# Fitting a minibinder to a bacterial SelT/SelW/SelH family protein

This site on a bacterial SelT/SelW/SelH family protein posed a mixed chemical problem. An exposed strand edge lay beside a helix bearing both greasy side chains and polar amides, so a binder had to cover nonpolar surface without leaving polar groups short of partners.

Target sequence: MAKLSVRITYCVPCGHQPHAVQLANQLLGDYGMKFNRDMELTLVPVDKGEFDVYVNGERVFSRHEAQRLPTTDEIKQAIEQRLAAVG

Starting 90-residue minibinder: SEEALRKRLREAEQPADNFLNEGHYRNLKVEGGSPESVVIAAFSEPIRMKVEIFGDRESARKLVEKFKKHFKDSKDPAAREGIREFERAL

All structures were computed, and effects on binding were estimated from those models, not measured. Each trial altered the parent sequence, the best design up to that point, and only improvements were carried forward. Residues belong to the binder unless labelled as the target's.

## The strand edge

In trial 1, the variant with methionine in place of Leu28 and glutamine in place of Glu31 was predicted to be a weaker binder than the parent sequence. Met28 lost contact with target Leu43. Gln31 kept the backbone pairing but, being neutral, gave up the salt bridge to target Arg7.

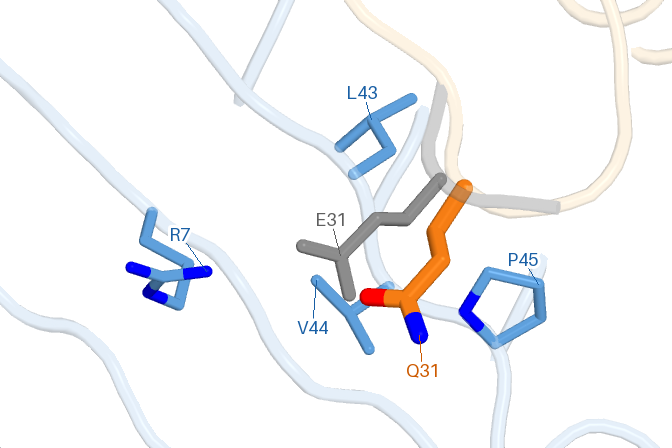
Glutamine (orange) in place of Glu31 (gray), with target Arg7, Leu43 and Val44 (blue). These views use one predicted model apiece and draw its polar contacts as dashes; a bond that most other predictions lack is treated as absent in the text.

In trial 2, with isoleucine in place of both Asn18 and Glu31, predicted binding worsened. Both isoleucines lay against the target, but the hydrogen bond from position 18 to target Asn25 and the salt bridge to target Arg7 were gone. Nonpolar contact apparently could not repay those losses.

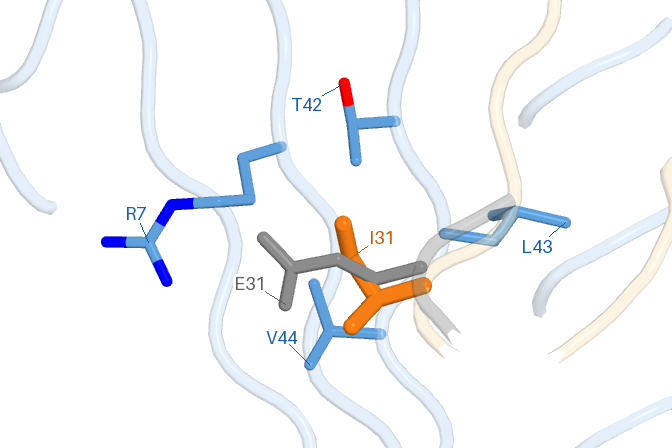
Isoleucine in place of Glu31, with target Arg7, Thr42 and Val44.

Once trial 3 put methionine in place of Leu28 and aspartate in place of Glu31, the binder was expected to bind more loosely. Met28 touched only target Leu43, leaving target Leu28 and Leu41. Asp31 kept the charge yet missed target Arg7, suggesting that the bridge needed glutamate's length.

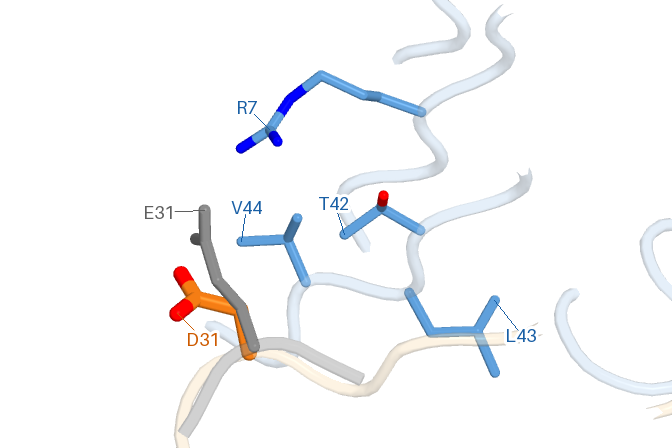
Aspartate in place of Glu31, with target Arg7, Leu43 and Val44.

## The helical face and adjoining loops

Where trial 4 put leucine in place of Phe19 and isoleucine in place of His24, computed affinity slipped. Phe19 had covered target Val21 and Asn25, whereas leucine only grazed the latter. Ile24 could not reproduce histidine's hydrogen bond to target Asn25, and Asn18 also let go of that residue.

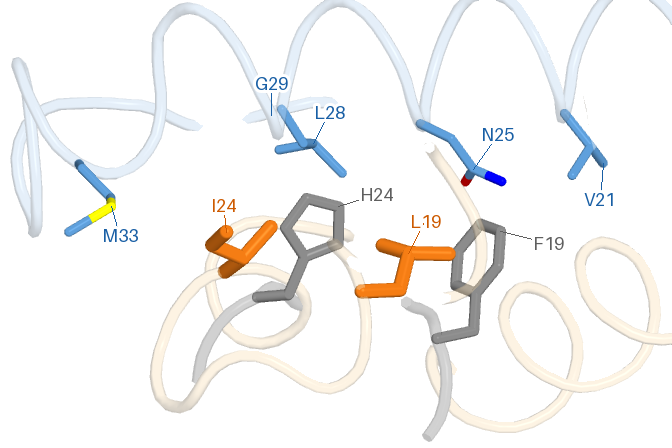
Isoleucine in place of His24 and leucine in place of Phe19, with target Val21, Asn25 and Leu28.

After trial 5 put aspartate in place of Gly23 and tyrosine in place of Ser37, modelled binding improved. Serine had made no lasting contact, but the longer tyrosine rested against target Gln17 and hydrogen-bonded to it. Position 23 stayed off the interface, though an indirect contribution could not be excluded. Both replacements entered the parent sequence.

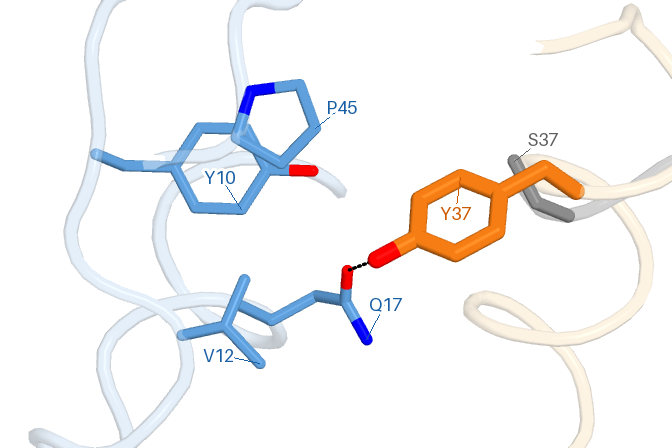
Tyrosine in place of Ser37, with target Tyr10, Val12 and Gln17.

In trial 6, the variant with asparagine in place of Glu11 and tryptophan in place of Pro15 was predicted to be a far weaker binder. Position 11 lost a faint contact with target Gln22. Relative to proline, Trp15 exchanged target Val21 for target Gln22 and added a backbone hydrogen bond to target Asn25. Glu45 left target Pro18, so the bulky ring may have shifted the fit.

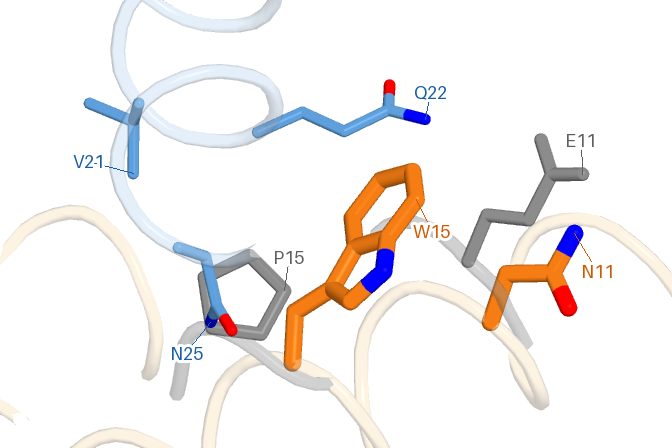
Tryptophan in place of Pro15 and asparagine in place of Glu11, with target Val21, Gln22 and Asn25.

In trial 7, with arginine in place of Phe19, predicted binding worsened sharply. The phenyl ring had sat against target Asn25 and Leu28, and the variant could not be placed reliably. A charge was probably unwelcome on this partly greasy patch.

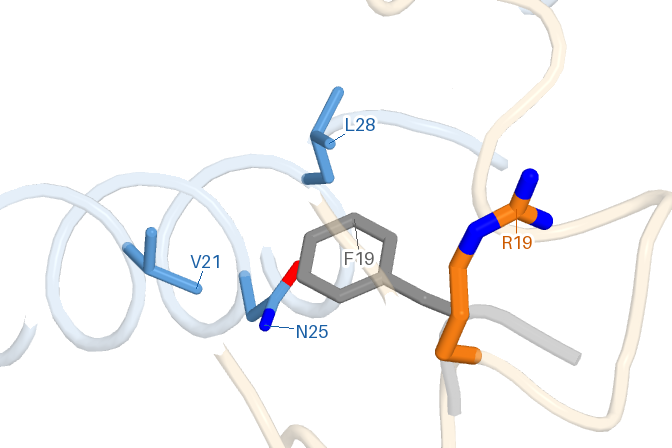
Arginine in place of Phe19, with target Val21, Asn25 and Leu28.

Once trial 8 put tyrosine in place of Arg26 and valine in place of Lys29, the binder was expected to bind much more loosely. Arg26 had hydrogen-bonded to target Asn36, while Lys29 lay across target Glu40 and Thr42. Losing these long, positive side chains may have mattered, but no dependable complex emerged to show how.

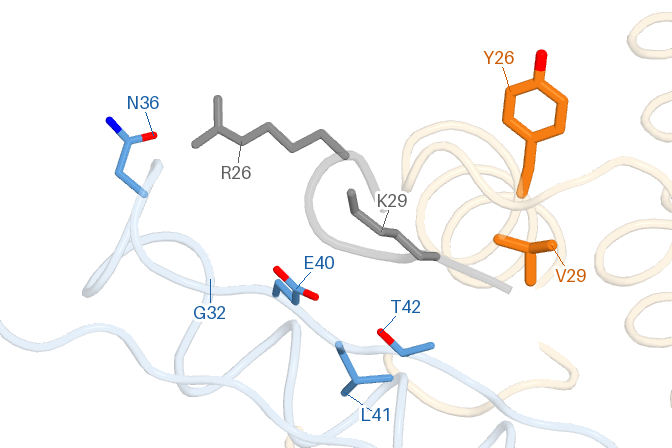
Valine in place of Lys29 and tyrosine in place of Arg26, overlaid on the earlier design's pose, with target Asn36, Glu40 and Thr42.

Where trial 9 put threonine in place of Asn18 and methionine in place of Phe19, computed affinity was roughly preserved. Threonine retained the hydrogen bond to target Asn25, and flexible methionine matched the ring's contacts while adding target Ala24. Val38 also reached target Val21, and these gains perhaps offset Tyr37's departure from target Gln17. The parent sequence stayed unchanged.

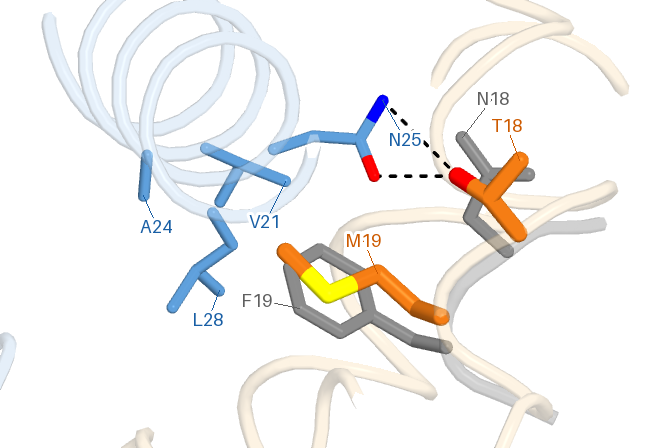
Methionine in place of Phe19 and threonine in place of Asn18, with target Ala24, Asn25 and Leu28.

After trial 10 put tyrosine in place of Asn18, modelled binding was greatly reduced. Asparagine and threonine had each hydrogen-bonded to target Asn25, but this variant found no convincing position. The ring was plausibly too large for that role.

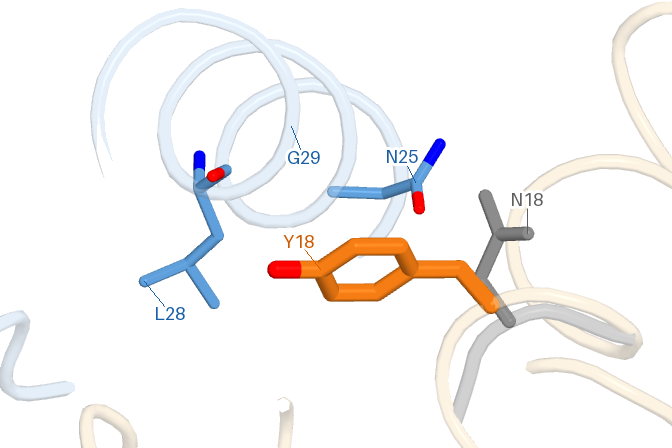
Tyrosine in place of Asn18, with target Asn25, Leu28 and Gly29.

## The binder's helices

In trial 11, the variant with lysine in place of His70 was predicted to be a stronger binder, and it became the parent sequence. Neither side chain at this third-helix position steadily touched the target, so the effect was presumably indirect. Elsewhere, Glu11 gained a backbone hydrogen bond to target Gln22, and Arg26 bonded to the backbone of target Gly32.

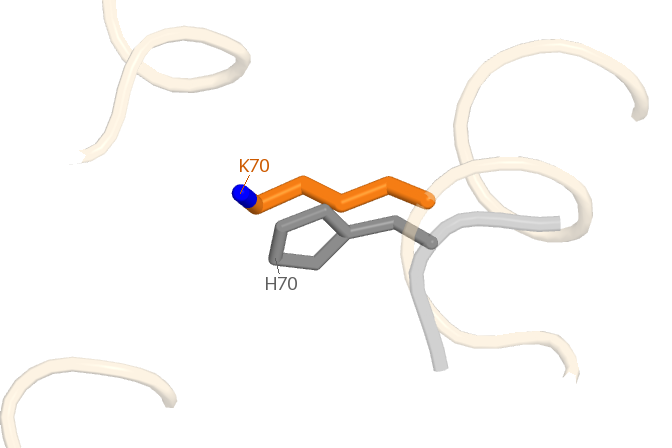
Lysine in place of His70, with no target residue near enough to draw.

In trial 12, with glutamine in place of Tyr37 and glycine in place of Ala41, predicted binding worsened greatly. Both old side chains had touched target Gln17, and neither new residue did. Glycine may also have loosened the second helix.

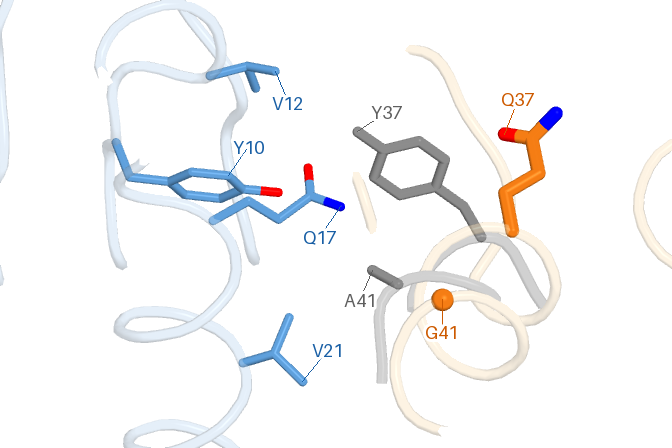
Glutamine in place of Tyr37 and glycine in place of Ala41, with target Gln17 and Val21.

Once trial 13 put tyrosine in place of Glu11 and valine in place of Glu45, the binder was expected to bind far more loosely. Position 11 moved from target Gln22 to target Gln26, and the shorter Val45 missed target Pro18. Asn18 and His24 lost their hydrogen bonds to target Asn25, suggesting a wider disturbance.

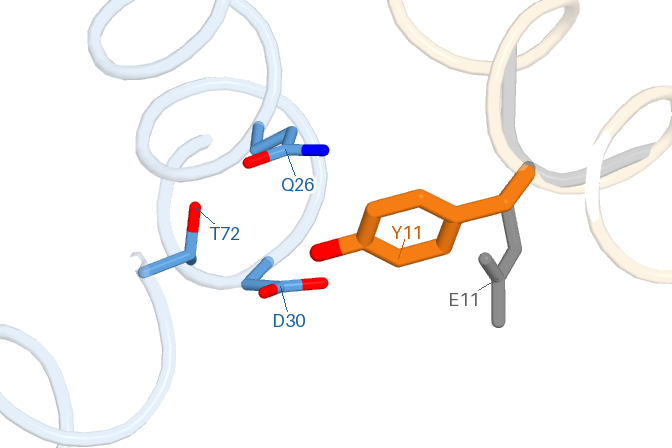
Tyrosine in place of Glu11, the old binder overlaid on the new pose, with target Gln26, Asp30 and Thr72.

Where trial 14 put tyrosine in place of Ala41 and histidine in place of Glu45, computed affinity slipped. The rings kept the respective contacts with target Gln17 and Pro18. Tyr37, however, lost its hydrogen bond to target Gln17, possibly through crowding by the new tyrosine a helical turn away.

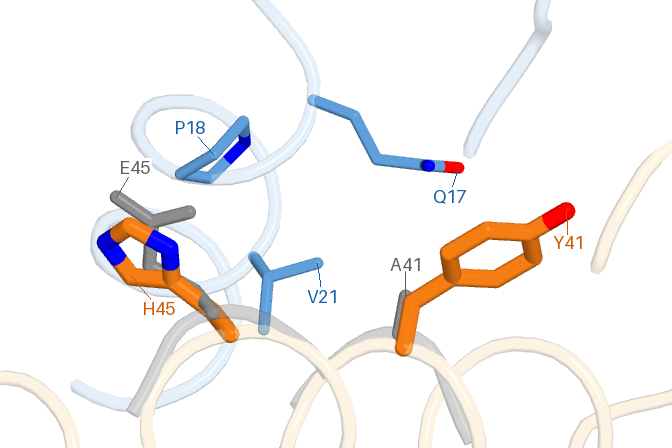
Tyrosine in place of Ala41 and histidine in place of Glu45, with target Gln17 and Pro18.

## The paired strand and second helix

After trial 15 put tryptophan in place of Val30 and phenylalanine in place of Glu45, modelled binding was much reduced. Trp30 kept target Pro45 and added target Leu43, while Phe45 still met target Pro18. Yet Tyr37 came away from target Gln17, so the extra bulk may have disturbed neighbouring packing.

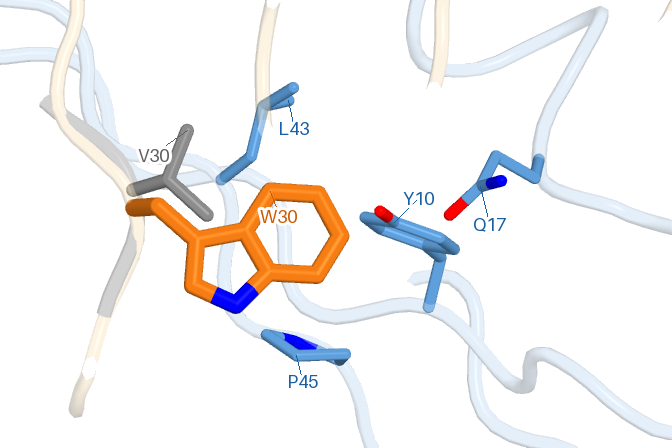
Tryptophan in place of Val30, with target Gln17, Leu43 and Pro45.

In trial 16, the variant with histidine in place of Lys29 and leucine in place of Glu45 was predicted to be a much weaker binder. His29 maintained the backbone pairing but lost the salt bridge to target Glu40. Leu45 still touched target Pro18, though removing either charge could have contributed.

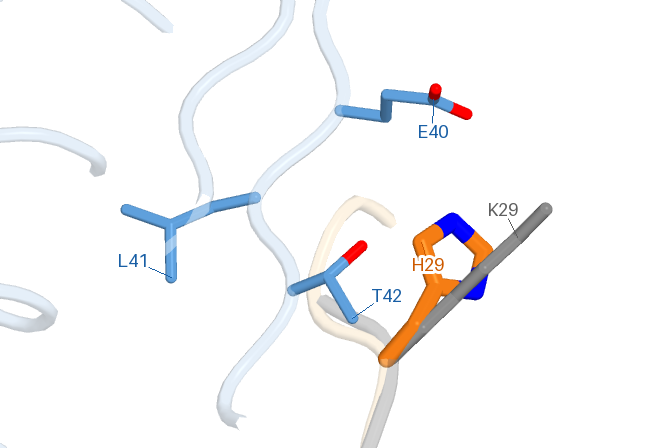
Histidine in place of Lys29, with target Glu40, Leu41 and Thr42.

## The first helix and its surroundings

In trial 17, with leucine in place of Gln14, predicted binding worsened steeply. Glutamine had only brushed target Gln22 and Asn25, and leucine made no lasting contact, so local contacts explained little. Farther away, His24 and Arg26 lost their respective hydrogen bonds to target Asn25 and Gly32.

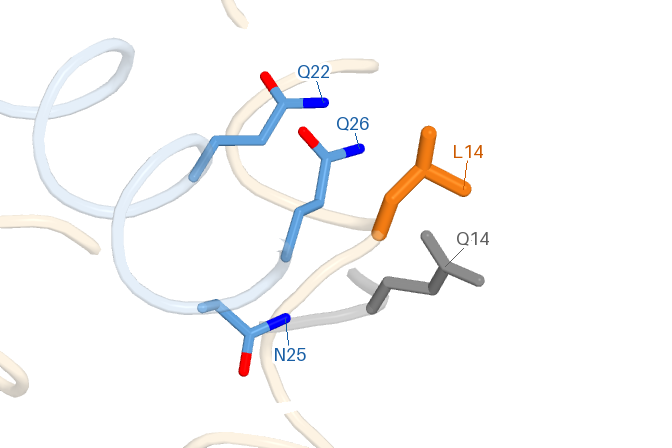
Leucine in place of Gln14, with target Gln22, Asn25 and Gln26.

Once trial 18 put serine in place of Pro15 and tyrosine in place of Asn27, the binder was expected to bind much more loosely. Ser15 lost contact with target Gln22. Asn27 had bonded to the backbone of target Asn36 and touched target Met39, whereas tyrosine turned to target Arg37. Arg26 also lay near that arginine, probably adding repulsion.

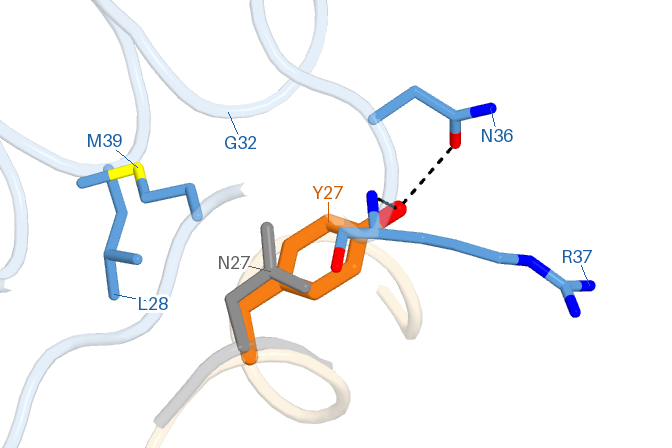
Tyrosine in place of Asn27, with target Asn36, Arg37 and Met39.

Where trial 19 put threonine in place of Pro15 and tyrosine in place of Phe71, computed affinity climbed. Proline had merely rested against target Gln22 and Asn25, but threonine, which carries a hydroxyl, hydrogen-bonded to both. Glu11's backbone bond disappeared, so it seemed dispensable. Position 71 made no steady contact before or after, but neither replacement was tested alone. Both were kept.

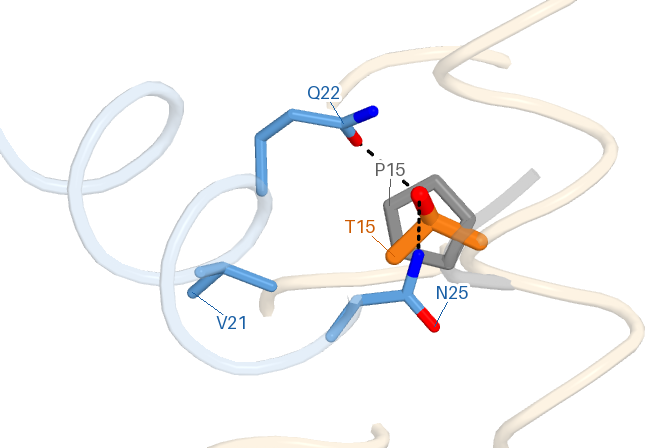
Threonine in place of Pro15, with target Val21, Gln22 and Asn25.

## The whole interface

The best design came from trial 19 and was predicted to bind far better than the start, with a confidently modelled interface. Its new residues were Thr15, Asp23, Tyr37, Lys70 and Tyr71.

Final sequence: SEEALRKRLREAEQTADNFLNEDHYRNLKVEGGSPEYVVIAAFSEPIRMKVEIFGDRESARKLVEKFKKKYKDSKDPAAREGIREFERAL

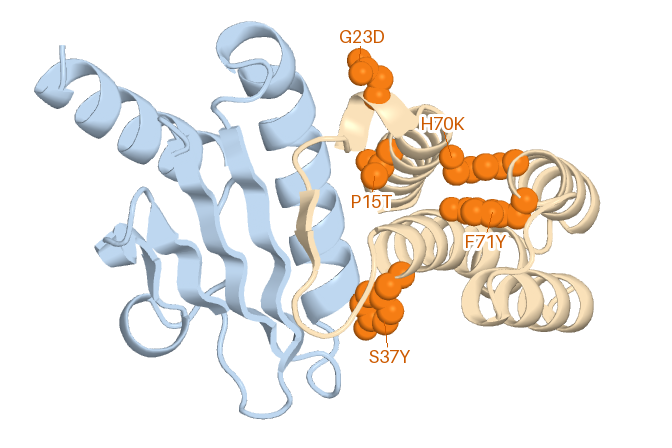
The final complex, with the target pale blue, the binder pale orange and side chains differing from the start as orange spheres.

On the target's helix, the predictions favored surrounding target Asn25 with compact hydrogen-bonding partners: threonine at 15, asparagine or threonine at 18, and histidine at 24. Position 19 suited phenylalanine or methionine, nonpolar and able to reach target Leu28. Target Gln17 was best served by Tyr37 beside a small Ala41.

Along the strand, they favored backbone pairing with target Leu41 and Leu43, supported by nonpolar Leu28, Val30 and Val38. Long, charged Lys29 and Glu31 complemented target Glu40 and Arg7, while Arg26 and Asn27 bonded to the target's backbone. Gln14, Glu45 and Lys70 were also preferred, although direct contacts explained little of that.

The predictions disfavored arginine at 19, tyrosine at 18 and leucine at 14. With less certainty about individual blame, since these replacements came in pairs, they also disfavored breaking the salt bridges or adding large rings at 11, 15, 27, 30 or 41.